Side-chain replacements in a nanobody designed against L-rhamnose mutarotase

The target is an L-rhamnose mutarotase from an unclassified Spirochaetota bacterium, possibly one domain of the full protein. The site comprises strands, neighbouring helices and a loop-rich stretch near the C-terminus. The binder is a 113-residue nanobody (VHH).

Target sequence: MQRLALCYRAIPEKKAEYIKAHKEIWPEITRGLKEAGCHEMTIFLRGNNLFLYALIDDIEEFNRIRSRDPFYHKWNDWMNKLLEAPFDQEEAGAFAKMEEIWRFDAKELK

Starting nanobody: QVQLQESGGGLVQAGGSLRLSCAASGNGVDLLDMGWYRQAPGKEREFVAAINILFLTAYADSVKGRFTISRDNAKNTVYLQMNSLKPEDTAVYYCASDNPKYWGQGTQVTVSS

The two are predicted to dock like this:
Amino acid sequence: MQRLALCYRAIPEKKAEYIKAHKEIWPEITRGLKEAGCHEMTIFLRGNNLFLYALIDDIEEFNRIRSRDPFYHKWNDWMNKLLEAPFDQEEAGAFAKMEEIWRFDAKELK
Amino acid sequence: QVQLQESGGGLVQAGGSLRLSCAASGNGVDLLDMGWYRQAPGKEREFVAAINILFLTAYADSVKGRFTISRDNAKNTVYLQMNSLKPEDTAVYYCASDNPKYWGQGTQVTVSS
């Protein structure tokens, strides 16, 4: 099981639309996430900054399965219209891939 | 160990179009972020475009509206569609991954007036 962490930014005047779109998420998107091996996905918001965290069986396989899903592409075409990109071209290139610097898992304790 | 191979460069008249491809291979956690940079003779390498796994895209101001980046994860390939080409777009175009840790060898694009 792998962890995915992304950081990106909403266009300020389109932030409410982004939030509403996720509150009214298409069933095809959530079904597609499950079928592609995603166990959990959460998006956090502070100001206009968005932080996505997900638990996925295999990120490479997840990408392959999702790339063949027309609902995934239709959804992402819409999301790109609501998001600023890049939010920081000087730091780690065009997109800020978040590094995992620490993890605690109580299940690994005996 | 990501390996990147560009193709699709060439000579084109001003106002024309080209489509660049970048095929990625290897064990690829770095397939999350892919992009294009370019370097003209005697100049610093500059950012052109990037795309991530969520299909979020970014473009340099000089290419916005003319260039489009896309990806096909089934083929591990990223594309740069270049329209309305100008002589100042003449450069070696490099594919990059992991922002950027891995680089291709580059493909020449020459735009004649």
């Amino acid at each position: 099981m792998q962890r995915l962490a992304l950081c990106y930014r909403a266009i300020p005047e389109k932030k409410a639309e982004y939030i509403k779109a996720h509150k009214e998420i298409w069933p095809e998107i959530t079904r597609g996430l499950k079928e592609a091996g995603c166990h959990e996905m959460t998006i956090f918001l502070r100001g206009n900054n968005l932080f996505l965290y997900a638990l996925i069986d295999d990120i490479e396989e997840f990408n392959r399965i999702r790339s063949r899903d027309p609902f995934y592409h239709k959804w992402n075409d819409w999301m790109n219209k609501l998001l600023e990109a890049p939010f920081d071209q000087e730091e780690a290139g065009a997109f800020a891939k978040m590094e995992e610097i620490w993890r605690f898992d109580a299940k690994e304790l005996k | 160990q990501v390996q990147l191979q560009e193709s699709g460069g060439g000579l084109v008249q001003a106002g024309g179009s080209l489509r660049l491809s970048c095929a990625a291979s290897g064990n690829g956690v770095d397939l999350l972020d892919m992009g294009w940079y370019r370097q003209a003779p005697g100049k610093e390498r500059e950012f052109v475009a990037a795309i991530n796994i969520l299909f979020l895209t970014a473009y340099a101001d000089s290419v916005k509206g003319r260039f489009t980046i896309s990806r096909d994860n089934a083929k591990n390939t990223v594309y740069l569609q270049m329209n309305s080409l100008k002589p100042e777009d003449t450069a070696v175009y490099y594919c990059a991954s992991d922002n950027p840790k891995y680089w291709g060898q580059g493909t020449q694009v020459t735009v004649s007036s």

Numbering is sequential along each chain, not by an antibody scheme, and residues are the binder's unless marked as the target's. Each trial makes one replacement in the parent sequence, the best design up to that point. All structures and outcomes are computed, with no laboratory measurement behind them.

Trial 1. N52->K in CDR2 lowers computed binding. N52 has no consistent contact with the target, yet with lysine the complex cannot be modelled with confidence. The contacts do not explain this loss.

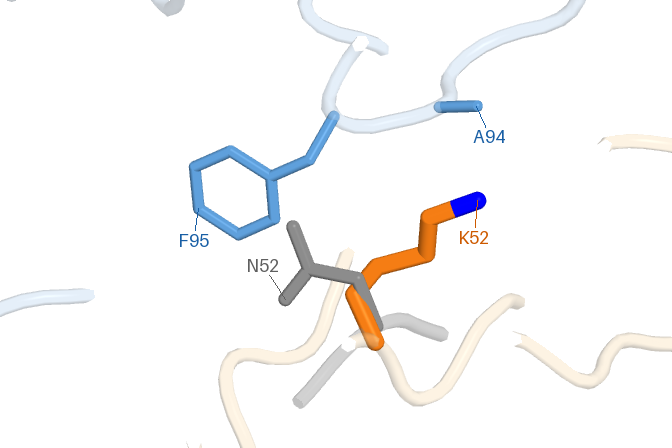
N52->K near target A94 and F95, with the old side chain gray, the new one orange and target residues blue. In every panel, a dashed line is a polar contact in that particular model; the text goes by what most predictions agree on, which may be fewer bonds.

Trial 2. With A50->V in CDR2, computed binding stays about level. Valine rests against target F95 as alanine does, so the extra bulk finds no new partner. New hydrogen bonds elsewhere, from D33 and T57, bring no net gain.

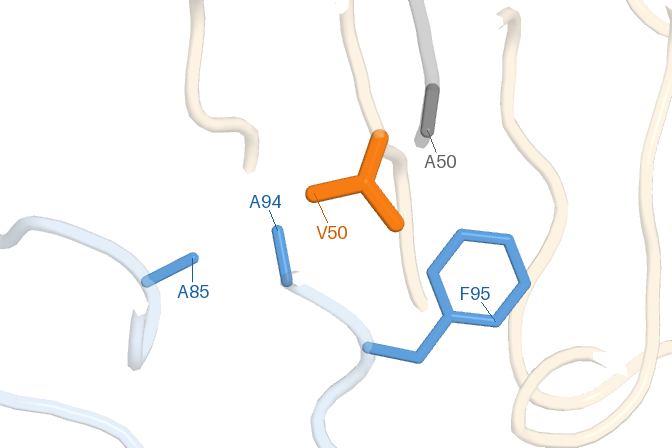
A50->V with target A85, A94 and F95.

Trial 3. Computed binding goes down with L54->V in CDR2. Leucine touches L6 on a target strand, while the valine variant has no reliable placement. The shorter side chain may fail to reach this nonpolar surface.

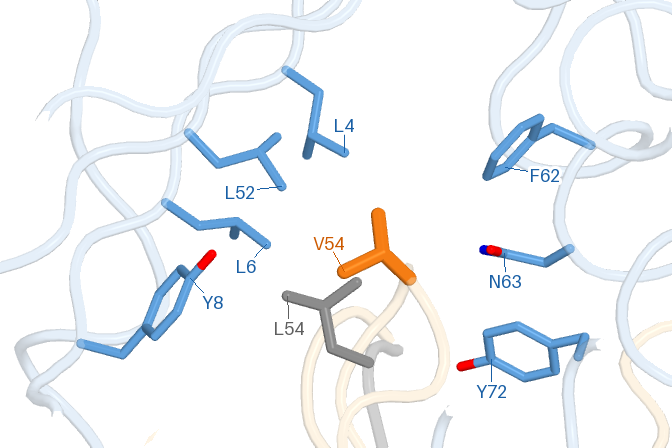
L54->V with target L4, L6, Y8, L52 and Y72.

Trial 4. I53->S, also in CDR2, sends computed binding down. Isoleucine lies against target N63 and hydrogen-bonds through its backbone to target Y72. With serine the binding mode becomes uncertain, which suggests that a bulky nonpolar side chain helps seat the loop.

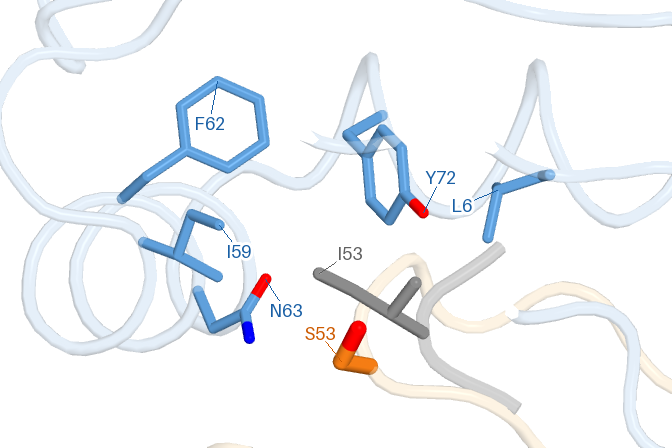
I53->S with target I59, F62, N63 and Y72.

Trial 5. Y59->R in CDR2 leaves computed binding essentially unchanged. Tyrosine only grazes target Q89 and arginine finds no lasting partner, as expected for a peripheral position.

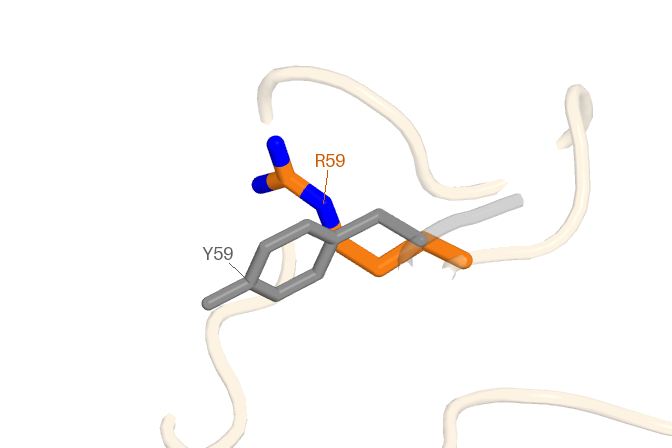
Y59->R, with no target residue close enough to be drawn.

Trial 6. N99->I in CDR3 makes little difference to computed binding. Asparagine brushes target G93, A94 and F95, whereas isoleucine settles against target A92. A58 meanwhile leaves target P86, so the changes may cancel.

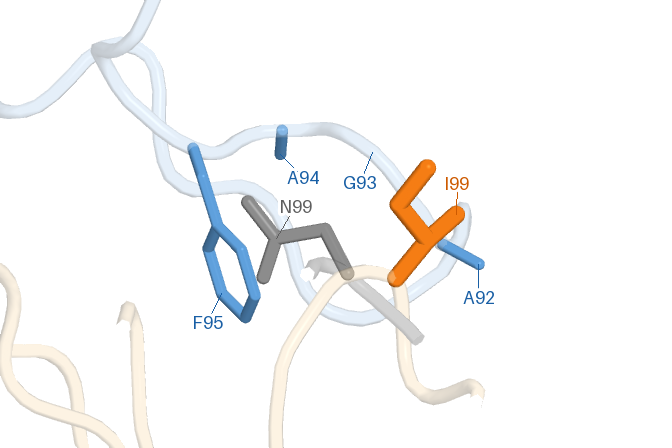
N99->I with target A92, G93, A94 and F95.

Trial 7. Computed binding holds steady with A50->S. Serine keeps alanine's contact with target F95 and adds a hydrogen bond to the backbone of target A94. That bond may only repay the cost of removing water from the hydroxyl.

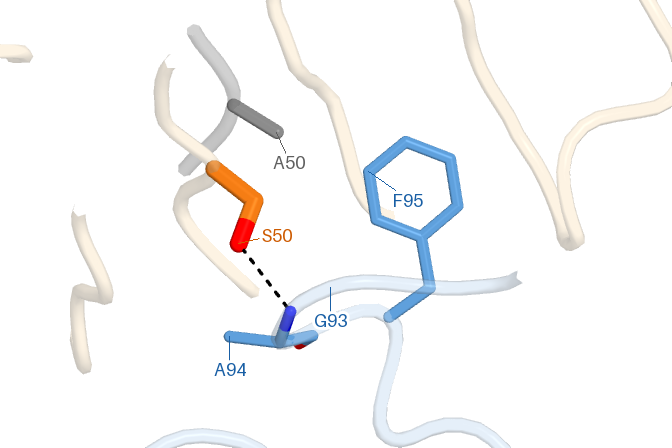
A50->S with target G93, A94 and F95.

Trial 8. L54->H brings computed binding down. In place of leucine's contact with target L6, no dependable arrangement emerges. Histidine is large enough but probably too polar, so together with valine it points to a need for both reach and hydrophobicity.

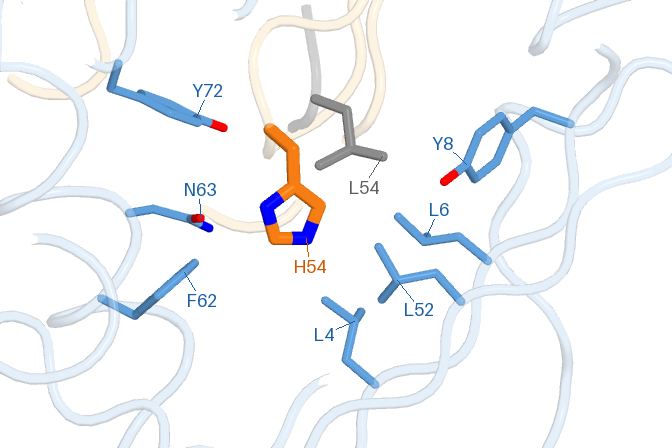
L54->H with target L4, L6, Y8, L52 and Y72.

Trial 9. After N99->D, computed binding is much the same. Like asparagine, aspartate only skims target F95. Hydrogen bonds appear from D33 and Y37 to the target backbone without evident benefit, and the starting design remains the parent sequence.

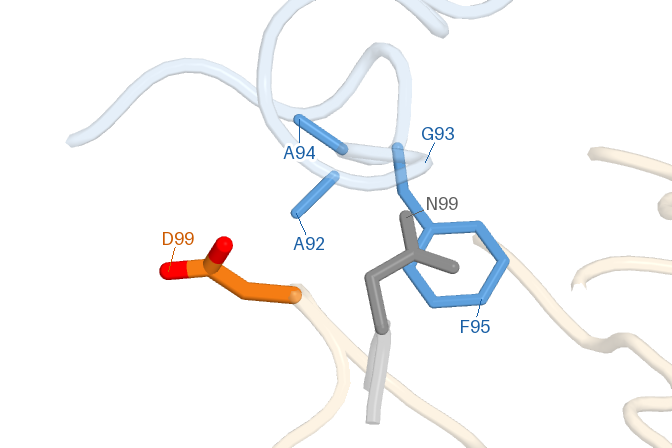
N99->D with target A92, G93, A94 and F95.

Trial 10. With V29->P in CDR1, computed binding goes up. Valine has only a glancing contact with target E60, whereas the proline backbone hydrogen-bonds to target K97. In addition, L32 meets target K97, D33 bonds to the backbone of target A96, and L56 reaches target N80. The L32 and D33 contacts also occur in neutral trials, so the gain may owe more to proline restraining the loop. P29 is carried forward.

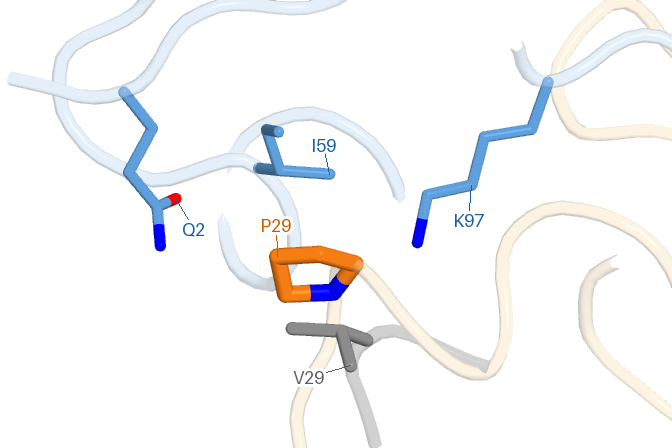
V29->P with target Q2, I59 and K97.

Trial 11. A50->Y lowers computed binding. Alanine now touches target A94 and F95. Tyrosine extends this to target P86 and A96 and adds a hydrogen bond, while A58 loses target A94. Since alanine, valine and serine are all tolerated, the ring probably crowds the site despite its added contacts.

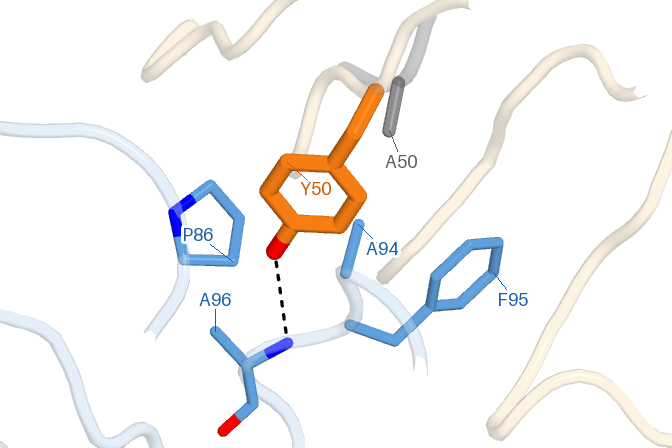
A50->Y with target P86, A94, F95 and A96.

Trial 12. Computed binding falls with P29->F. The parent's backbone bond to target K97 gives way to a complex too uncertain to interpret. Lost rigidity, excess bulk or both could be responsible.

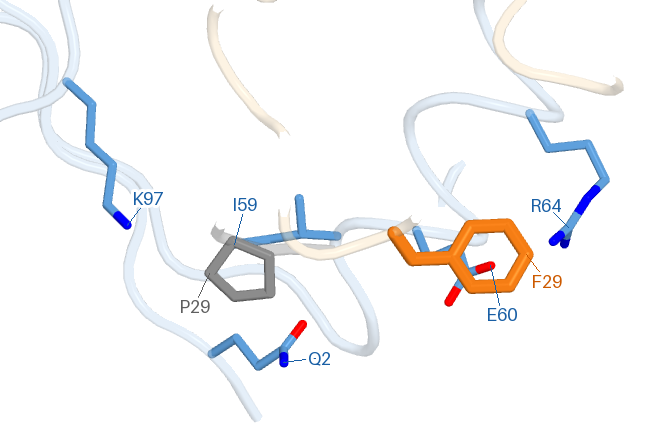
P29->F laid onto the parent's pose, with target Q2, I59, E60, R64 and K97.

Trial 13. D98->I in CDR3 takes computed binding down. Aspartate forms a salt bridge with target K97, which isoleucine trades for contact with target A92. The nanobody shifts, and P29, L32 and D33 each lose a contact that gains in CDR2 do not offset. The charge pair appears to help fix the binder's orientation.

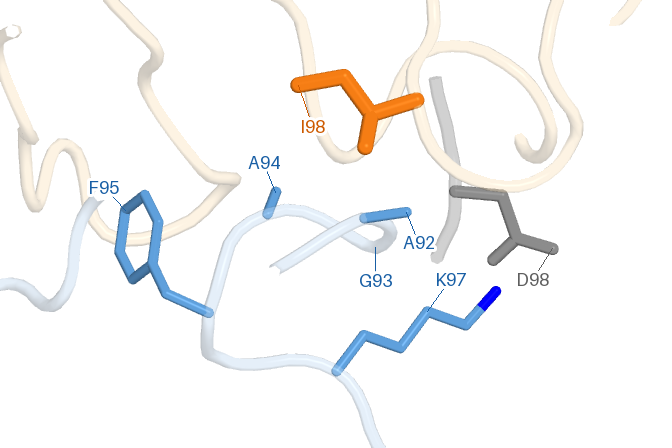
D98->I with target A92, G93, A94, F95 and K97.

Trial 14. L54->F raises computed binding by a large margin. Leucine touches target L6, but phenylalanine spans target L4, L6 and Y72, and the backbone hydrogen bond at this position moves from target N76 to N80. P29 also gains target Q2 and I59, and Y37 gains target F95. A large nonpolar ring seems to fill this hydrophobic pocket better than leucine, short valine or polar histidine. F54 joins P29 in the parent sequence.

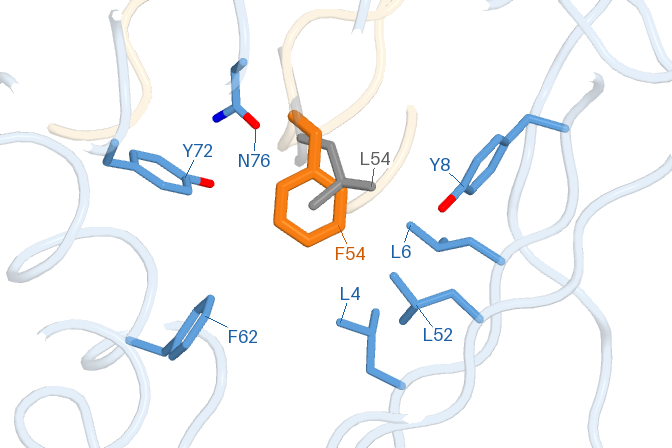
L54->F with target L4, L6, Y8, L52, F62, Y72 and N76.

Trial 15. With D33->I in CDR1, computed binding goes up. Aspartate lies against target F95 and A96 and hydrogen-bonds to the backbone of target A96 and K97. Isoleucine gives up these bonds and contacts target L6, F95 and K97. Binder F47 and A96 also close on target F95, although P29 and L32 lose target K97. Nonpolar packing probably suits this spot better than a partly buried charge. I33 is kept.

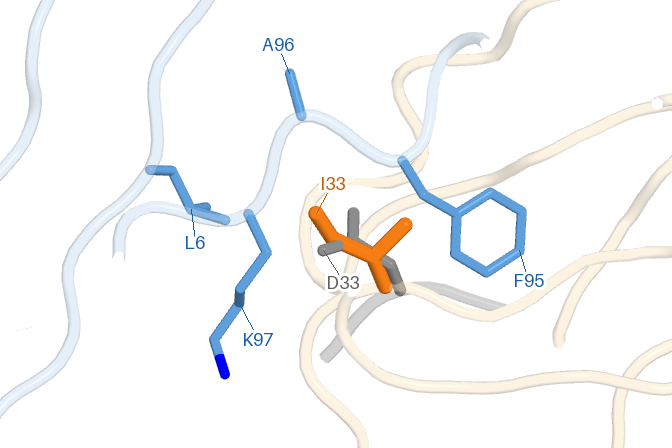
D33->I with target L6, F95, A96 and K97.

Trial 16. Computed binding drops with F55->K in CDR2. Phenylalanine lies along a target helix at Y72, H73 and N76, while lysine keeps only the backbone bond to target N80. A flexible, charged chain appears to be a poor substitute for the flat ring.

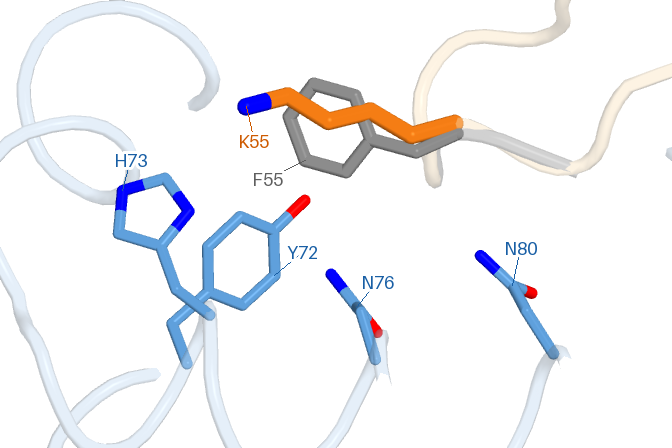
F55->K with target Y72, H73, N76 and N80.

Trial 17. I53->T sends computed binding sharply down. In this parent, isoleucine contacts target L4 and bonds through its backbone to target Y72. Threonine replaces both with a hydrogen bond to target N63, and P29, L32 and Y37 each lose a contact. As with serine, a smaller polar side chain seems unable to anchor the loop.

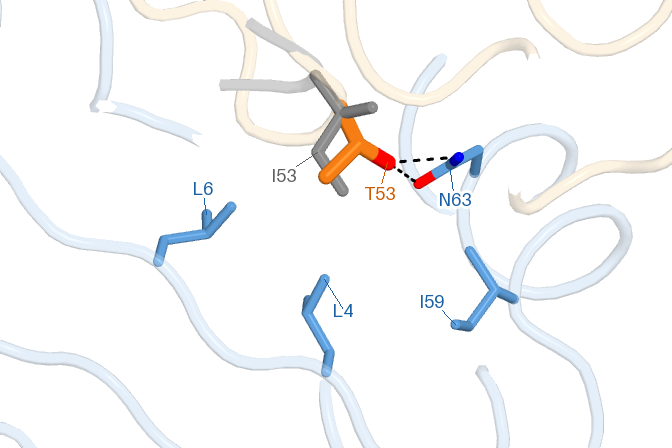
I53->T with target L4, L6, I59 and N63.

The best design is that of trial 15, carrying V29->P, L54->F and D33->I. Its computed binding is far above that of the starting design, and its interface is predicted with confidence.

Final nanobody: QVQLQESGGGLVQAGGSLRLSCAASGNGPDLLIMGWYRQAPGKEREFVAAINIFFLTAYADSVKGRFTISRDNAKNTVYLQMNSLKPEDTAVYYCASDNPKYWGQGTQVTVSS

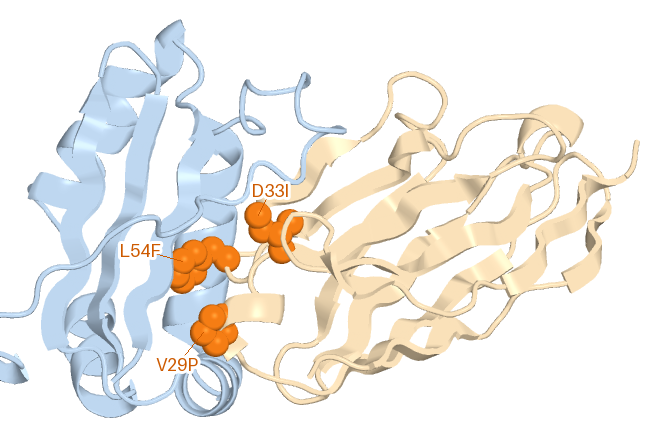
The final complex, with the target pale blue, the binder pale orange and side chains that differ from the start as orange spheres.

The predictions favor a mainly hydrophobic interface centred on CDR2. They call for isoleucine at 53 against target L4, phenylalanine at 54 among target L4, L6, L52 and Y72, and phenylalanine at 55 along the target helix bearing Y72, H73 and N76. Backbone hydrogen bonds from this loop to target Y72 and N80 accompany the packing. L56 and the framework residues Y37 and F47 add contacts but are untested.

In CDR1, the models prefer proline at 29, near target Q2 and I59, and nonpolar isoleucine at 33, between target L6 and F95. Position 50 does best with a small side chain beside target F95, and aspartate at 98 supplies the charge partner for target K97. Positions 59 and 99 are indifferent to the replacements tried, though only in the starting design.

The predictions disfavor small polar residues at 53, short or polar ones at 54, lysine at 52 or 55, aromatic bulk at 29 or 50, and exchanging the acid at 98 for isoleucine. Extra hydrogen bonds alone do not reliably raise computed binding to this target, and the largest gain comes with fuller nonpolar packing against its strands.